The starting design is a nanobody set against SecB, a preprotein translocase subunit from Listeria.

Target sequence: MAAITFEDYFIEEAKYSRNKHFNPDTTDINLGTEFSAKINASNKEALVALNVVVGSLEDDNQPFFIEASIKGIFTFEDDEAQGISFDSYLKNNSVAILYPYIRSLVSDLTSRSNQFPAFYLPVINIAMYLEKDGRIEFNKN

Starting nanobody: DVQLQASGGGSVQAGGSLRLSCVASQNISRFAILGWYRQVPGSQRERVALIIRRRTKYAGSVEGRFTISRDNAKNSIYLQMNNLKPEDSAVYYCRAFSEDYYWGQGTQVTVSS

The predicted pose of the binder on its target:
């Protein structure tokens, strides 16, 4: 049985900044979201960072700016030639496991601002999003 | 640059005990994973025990016999090995992992029948 275990996660960064130049007459707020991942893997252990940026301080139609980063710790128990399988799991399954946690963090940051309702990151295939534009940095030793 | 120095290996008869120590040249509290691996000639290194944040994890073959621990003040990682068996004979390596990766030089454990 190829067993990959999600061992734990932690918050690396959680940052909320109000856009002081936000145009209050803005009627159609379309918050930009950009995700990235960084994977460091060594000897059947991995640290997977999932990052998101929401909004902007450079666009007067964006009410706030959020930077959030979480890291997951994963271990692999396969004794066969599963390096490709482990690598595929890290690029796909690990980020999908982390996504609800960073989604919760972003909603908490926005709701606690007491200025805006909770913002929920979109329901997407995060692994496909990250791979589509080469947003995964994968470092294997 | 972090250096890991493993020690405490030696020869012991089956049923005996050894305590391995690994001293880091710098603060170990920054690592997400600390651990011990072992290797016999011709095989890949196999996981023996890990400390992952506040939890420990053991290979099934050593659970109940080995105990991993740490002392942050001494920048040290330990492996207490009890009820040793001949199949425990190997070179034991300590390891520290975060975004950077470190291995000790290894210490030989030899268990005779």
């Amino acid at each position: 049985m190829a067993a990959i275990t999600f061992e734990d996660y932690f918050i690396e960064e959680a940052k909320y900044s109000r856009n002081k130049h936000f145009n209050p007459d803005t009627t159609d707020i379309n918050l930009g979201t950009e995700f990235s991942a960084k994977i460091n893997a060594s000897n059947k252990e991995a640290l997977v960072a999932l990052n998101v940026v929401v909004g902007s301080l450079e666009d007067d139609n964006q009410p706030f700016f959020i930077e959030a980063s979480i890291k997951g710790i994963f271990t692999f128990e396969d004794d066969e030639a599963q390096g490709i399988s482990f690598d595929s799991y890290l690029k796909n399954n690990s980020v999908a496991i982390l996504y609800p946690y960073i989604r919760s963090l972003v909603s908490d940051l926005t709701s606690r601002s007491n200025q805006f309702p909770a913002f929920y990151l979109p329901v997407i295939n995060i692994a496909m999003y990250l791979e589509k534009d080469g947003r995964i940095e994968f470092n294997k030793n | 640059d972090v250096q890991l120095q493993a020690s405490g290996g030696g020869s012991v008869q089956a049923g005996g005990s050894l305590r391995l120590s690994c001293v880091a040249s710098q603060n170990i509290s920054r690592f997400a994973i600390l651990g011990w691996y072992r290797q016999v000639p011709g095989s890949q290194r196999e996981r023996v025990a890990l400390i992952i944040r506040r939890r420990t994890k053991y290979a099934g073959s050593v659970e109940g016999r080995f105990t991993i621990s740490r002392d942050n003040a001494k920048n040290s990682i330990y492996l207490q090995m009890n009820n040793l068996k001949p199949e425990d004979s190997a070179v034991y390596y300590c390891r520290a992992f975060s975004e950077d990766y470190y291995w000790g030089q290894g210490t030989q454990v030899t268990v005779s029948s």

Residues are numbered sequentially along each chain, not by an antibody scheme. Every structure and binding change here is a computational prediction, not an observation.

The nanobody sits mostly on the target's strands. Its CDR1 rests against the target's I73, CDR2 reaches the acidic E7 and D8, and CDR3 lies along the stretch from S42 to A46. Framework residues meet the target's loop at N43 and K44, and the neighbouring E45.

## Candidate 1: CDR2 and CDR3

The binder is changed by L50→N, K57→R and R95→H, and predicted binding weakens. Arginine at 57 keeps the salt bridge to the target's E7 but loses lysine's links to T75 and E77. Histidine at 95 hydrogen-bonds to the target's E45, without arginine's salt bridge or its bonds to S42. N50 gives up a faint contact. The thinner polar network probably explains the decline, and the starting design stays.

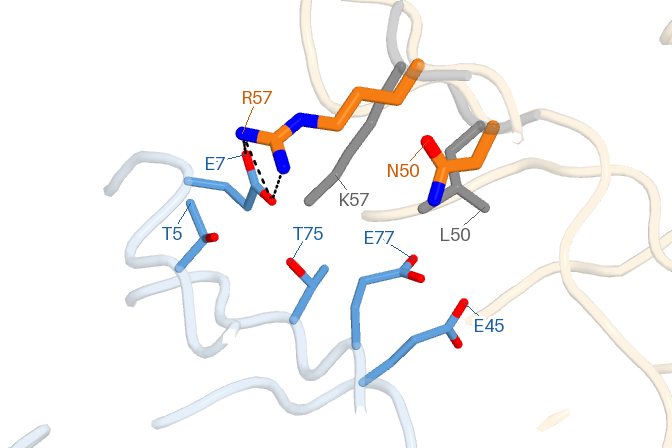
K57→R and L50→N near the target's E7, E45, T75 and E77, with old side chains in gray, new ones in orange and target residues in blue. Here and below, any dashes link polar atoms that lie close in one sampled model; the text counts only contacts that most of the models share.

## Candidate 2: positions 33 and 57

If I33→R and K57→L are introduced, binding is expected to weaken sharply. The model cannot place this nanobody reliably, so there are no new contacts to read. Plausibly, arginine fits poorly where isoleucine lay against the target's E45 and I73, while leucine cannot replace lysine's salt bridges.

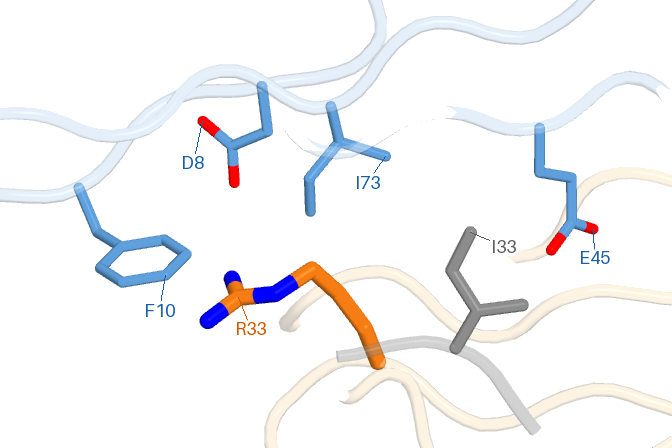
I33→R with the target's D8, F10, E45 and I73.

## Candidate 3: positions 32 and 98

In the A32→V, S98→F variant, the modelled interaction is stronger. Valine in CDR1 keeps alanine's contact with the target's I73 and also reaches F10. In CDR3, phenylalanine settles against the target's L47, which serine only grazed, and the binder's F97 joins it there. Fuller cover of this hydrophobic patch is a likely reason. Both substitutions carry forward.

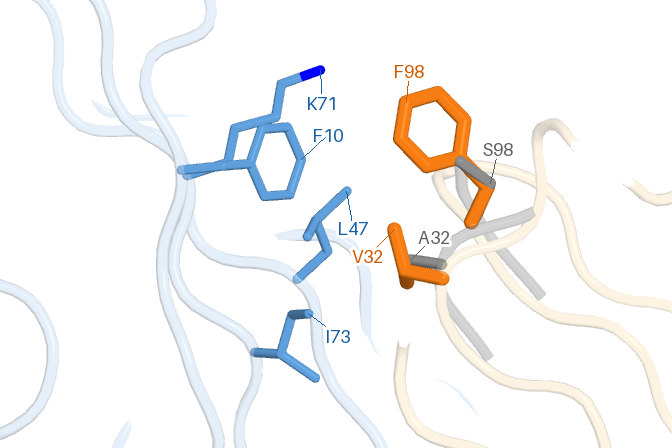
A32→V and S98→F with the target's F10, L47, K71 and I73.

## Candidate 4: positions 32 and 97

When V32→A and F97→M enter the best design so far, predicted binding is essentially unchanged. Alanine trades the target's F10 for L47 and keeps I73. Methionine covers the same target surface as phenylalanine, S42 and E45 through L47, and adds A41. A flexible hydrophobic chain seems able to stand in for the ring, though the two changes could be offsetting each other. Neither is kept.

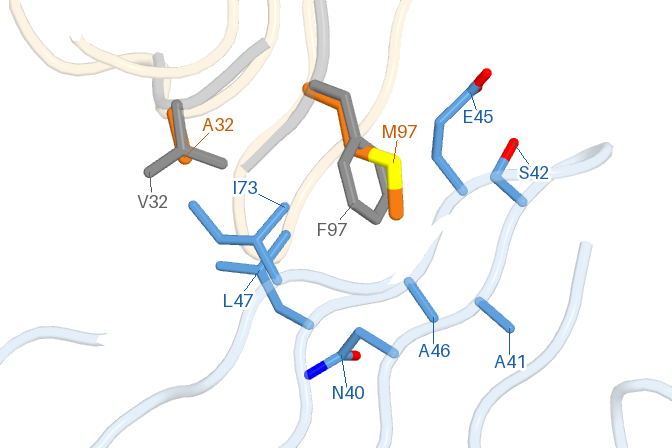
F97→M and V32→A with the target's A41, S42, E45, A46, L47 and I73.

## Candidate 5: positions 55, 95 and 99

With R55→G, R95→Y and E99→D, predicted binding gets worse. Glycine removes a CDR2 hydrogen bond to the backbone of the target's E7. Tyrosine still bonds to the target's E45, but it has no charge and lets go of S42. Aspartate keeps the salt bridge to the target's K71 while losing touch with N40. Each position gives something up, so blame is hard to assign.

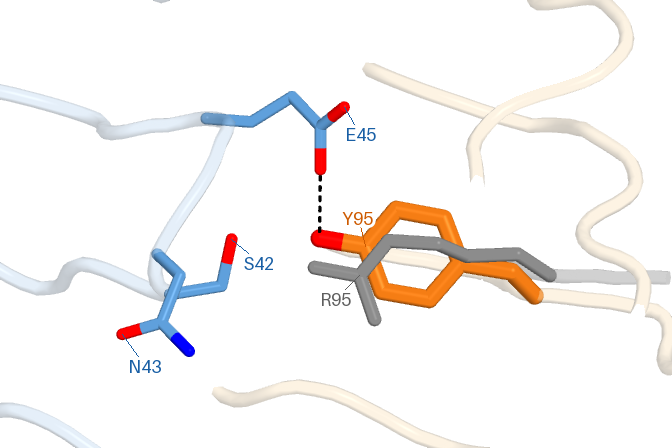
R95→Y with the target's S42, N43 and E45.

## Candidate 6: positions 53, 95 and 97

The substitutions R53→Y, R95→L and F97→Y bring a large predicted impairment. R53 pairs its charged tip with the target's D8, bonds to the Y9 backbone and lies across F10 and I73; tyrosine retains only F10. Leucine at 95 makes no lasting contact. Y97 finds backbone hydrogen bonds at the target's N40 and E45 but leaves S42 and L47. These and other new polar contacts apparently cannot make up for the lost arginines.

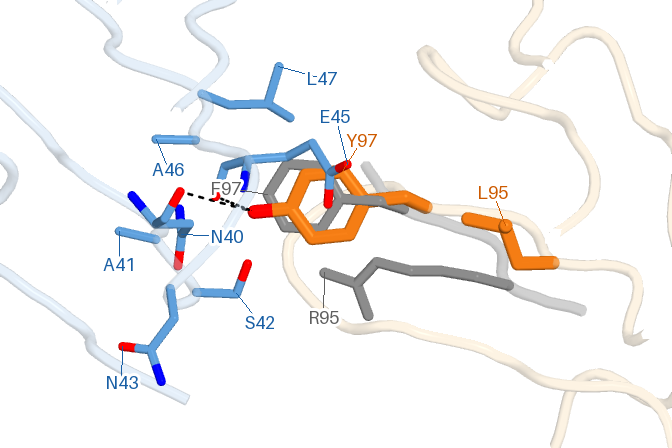
F97→Y and R95→L with the target's N40, S42, E45, A46 and L47.

## Candidate 7: within CDR2

If the binder takes L50→W and R53→G, binding is expected to drop steeply. Glycine erases everything R53 did along the target's D8, Y9, F10 and I73. Tryptophan, despite its size, finds no stable partner where leucine brushed the target's E45. The missing arginine is the visible loss, though the bulky ring may also cost something.

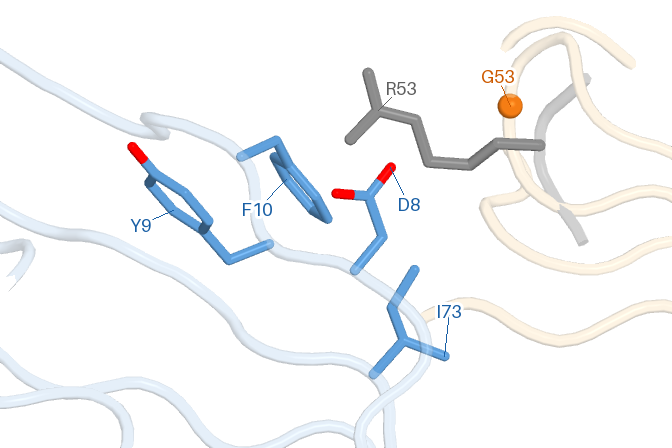
R53→G with the target's D8, Y9, F10 and I73.

## Candidate 8: positions 33 and 57

In the I33→V, K57→T variant, the modelled interaction is much weaker. Valine is just one carbon smaller than isoleucine, yet it only skims the target's E45 and I73. Threonine, short and neutral, loses lysine's contacts with the target's E7, T75 and E77. The framework's R47 also releases the backbone of the target's K44. Reach appears to matter at both substituted positions.

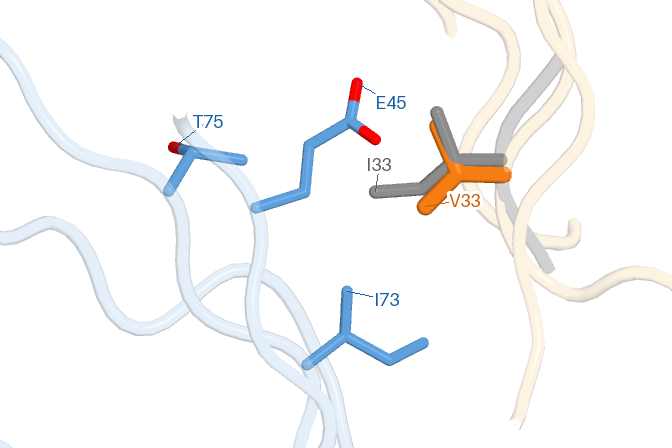
I33→V with the target's E45, I73 and T75.

## Candidate 9: CDR1 and CDR2

When V32→H, L50→G and I52→V are introduced, predicted binding is greatly weakened. Histidine touches the target's F10 and L47 but not I73. V52 keeps the target's E7 and likewise loses I73, while G50 has no side chain to offer. Hydrogen bonds appear elsewhere, but uncovering the hydrophobic I73 probably outweighs them.

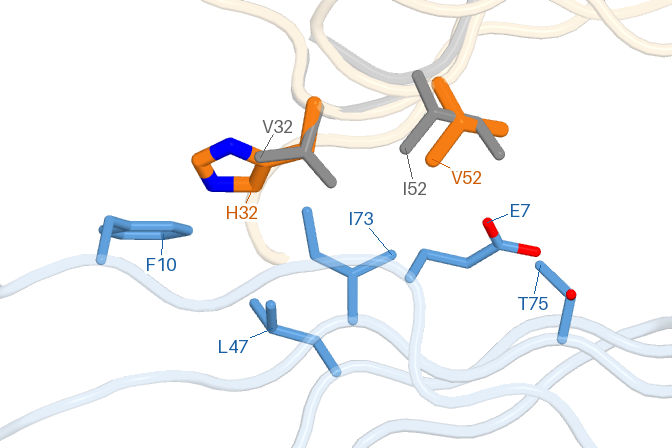
V32→H and I52→V with the target's E7, F10, L47 and I73.

## Candidate 10: positions 29, 98 and 100

As for S29→T, F98→G and D100→G, predicted binding gets better. The contacts do not explain it. Positions 29 and 100 have no regular target partner before or after, and glycine at 98 gives up most of the contact with the target's L47. Glycines might let CDR3 bend more comfortably, and removing aspartate might suit an acidic target, but both ideas are conjecture. All three substitutions carry forward.

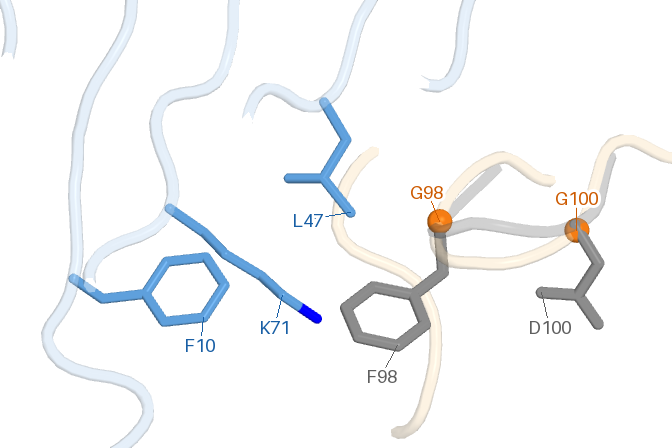
F98→G and D100→G with the target's F10, L47 and K71.

## Candidate 11: positions 33 and 50

The binder receives I33→T and L50→A, and the predicted result is a large loss of binding. Threonine hydrogen-bonds to the target's E45 but loses I73, and the framework's Y37 drops its own bond to E45. One polar contact thus replaces another at the expense of hydrophobic packing. Alanine at 50 no longer reaches the target.

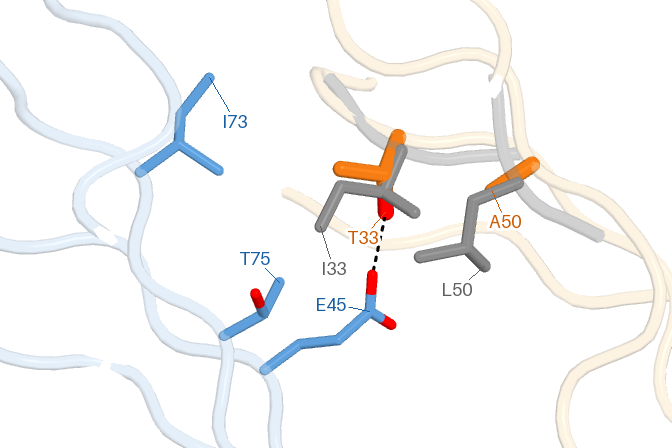
I33→T and L50→A with the target's E45, I73 and T75.

## Candidate 12: positions 50, 57 and 98

If L50→T, K57→G and G98→S are made, binding is expected to weaken. Threonine brushes the target's E45 much as leucine did, and serine sits only loosely by N40 and L47. The clearest loss is the salt bridge from the binder's K57 to the target's E7, making it the likeliest cause.

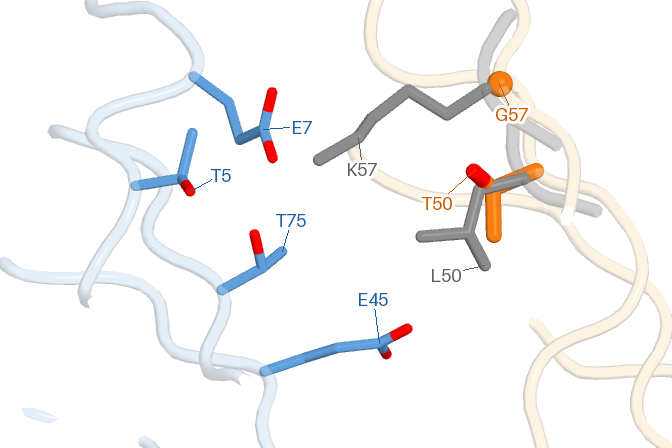
K57→G and L50→T with the target's T5, E7, E45 and T75.

## Candidate 13: positions 32, 99 and 100

In the V32→A, E99→D, G100→D variant, the modelled interaction is weaker. The contacts offer little reason: alanine still meets the target's F10 and I73, and D99 keeps the K71 salt bridge while adding a backbone bond to N40. D100 engages nothing, so its restored charge or reduced flexibility is one possible suspect.

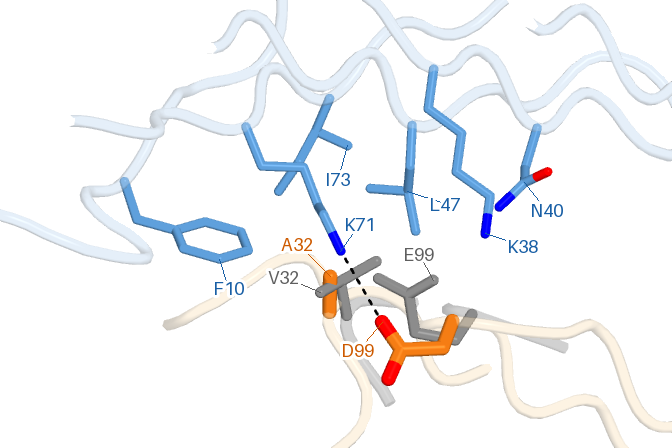
V32→A and E99→D with the target's F10, N40, L47, K71 and I73.

## Candidate 14: within CDR3

When F97→I and Y101→D go into the best design so far, predicted binding declines. Isoleucine only grazes the target's E45 and L47. Its short, branched shape seems unable to span the surface that phenylalanine and methionine cover. Aspartate exchanges tyrosine's packing on the target's S42 and N141 for a hydrogen bond to S42, and the framework's W103 leaves the target's N43.

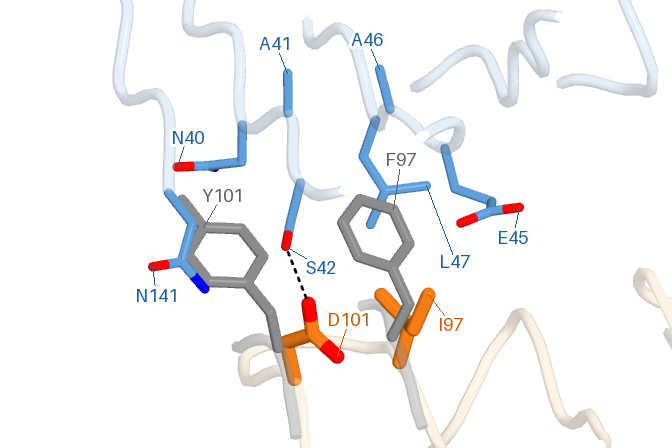
F97→I and Y101→D with the target's S42, E45, A46, L47 and N141.

## Candidate 15: positions 32 and 101

With V32→A and Y101→F, predicted binding gets worse. Alanine loses the target's F10, though it touches L47. Without its hydroxyl, the ring at 101 moves from the target's N141 toward N40 and A41, and the binder's F97 loses the target's S42. Contacts are gained as well as lost, so the cause is unclear.

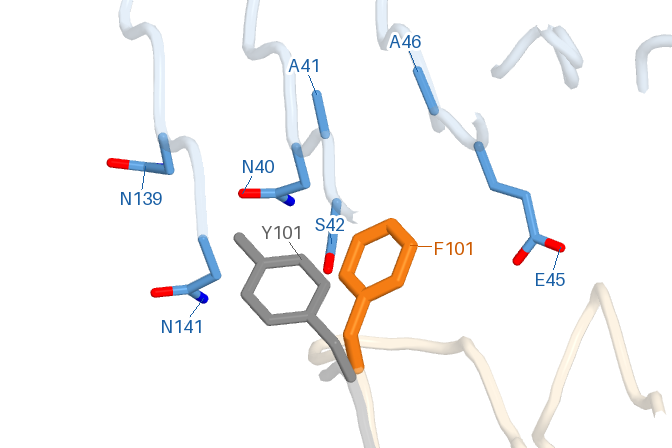
Y101→F with the target's N40, A41, S42 and N141.

## Candidate 16: positions 53 and 95

The binder is changed by R53→F and R95→G, and predicted binding suffers. Phenylalanine preserves the packing on the target's F10 and I73 but cannot pair with D8 or bond to Y9. Glycine abandons the target's S42 and E45. The framework's R47 picks up a salt bridge to E45, which apparently does not compensate.

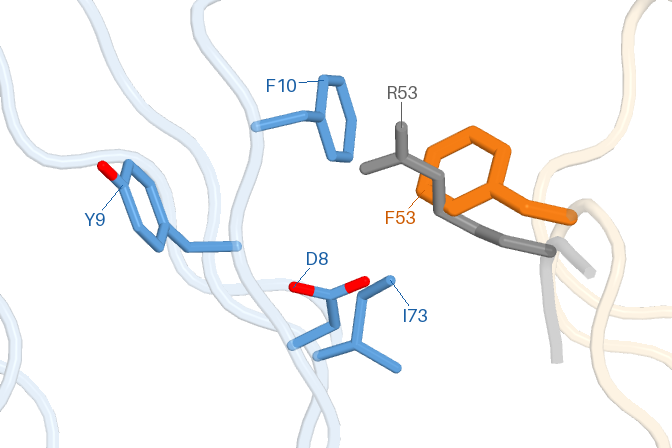
R53→F with the target's D8, Y9, F10 and I73.

## Candidate 17: positions 30 and 101

If R30→Q and Y101→G are introduced, binding is expected to improve. Neither residue at 30, in CDR1, holds a contact with the target. Glycine nearly withdraws from the target's S42 and N141, while the binder's F97 extends to the target's A41. Removing the side chain at 101 may let F97 settle more fully, though Q30 could also contribute. Both substitutions carry forward.

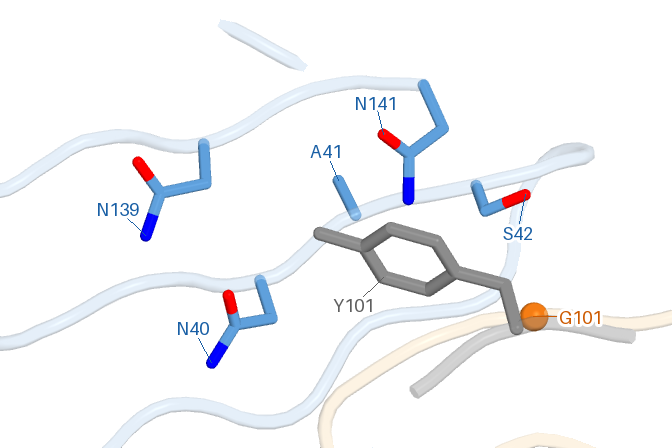
Y101→G with the target's N40, A41, S42 and N141.

## Candidate 18: positions 55 and 99

In the R55→K, E99→L variant, the modelled interaction is about the same. Lysine reproduces arginine's salt bridge and backbone bond to the target's E7 and adds some packing. Leucine loses the salt bridge to the target's K71 and makes only glancing contacts. That bridge may be dispensable, unless lysine offsets its loss. Neither substitution is kept.

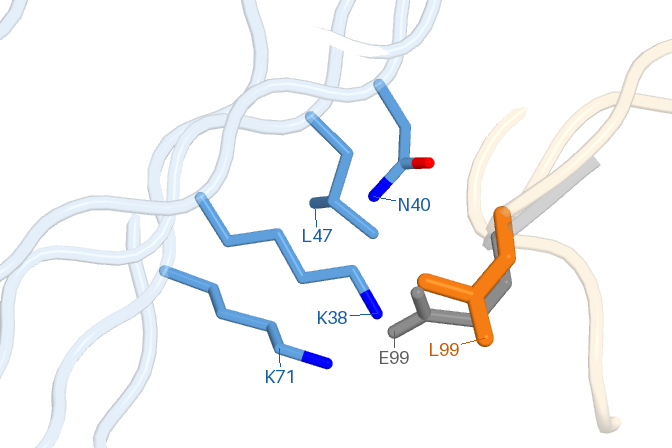
E99→L with the target's K38, N40, L47 and K71.

## The best design

Candidate 17 is the overall best, with a confidently modelled interface and much better predicted binding than the start. It carries S29→T, R30→Q, A32→V, S98→G, D100→G and Y101→G.

Final nanobody: DVQLQASGGGSVQAGGSLRLSCVASQNITQFVILGWYRQVPGSQRERVALIIRRRTKYAGSVEGRFTISRDNAKNSIYLQMNNLKPEDSAVYYCRAFGEGGYWGQGTQVTVSS

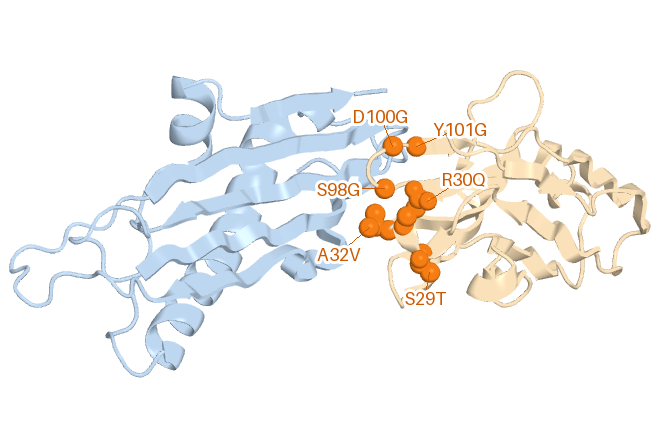
The final complex, with the target in pale blue, the binder in pale orange and side chains that differ from the start as orange spheres.

## What this target wants

Every candidate changes several residues, so preferences at single positions are inferences. The predictions favor long, positive side chains facing the target's acids: the binder's R53 at D8, R95 at E45 and S42, K57 at E7, and arginine or lysine at 55, also at E7. The framework's Y37, R47 and W103 add support around the target's N43 to E45.

They also favor close hydrophobic cover of the target's F10, L47 and I73, supplied by the binder's V32, I33 and I52. Position 97 suits phenylalanine, or perhaps methionine, spanning the target's A41 to L47. Nearby, the best design has glycines at 98, 100 and 101, so more contact is not always better.

The predictions argue against neutral replacements at 53, 57 and 95, smaller or polar residues at 33, and probably extra acids in CDR3. They also favor keeping the binder's L50: it hardly touches the target, yet every candidate that replaces it fares worse.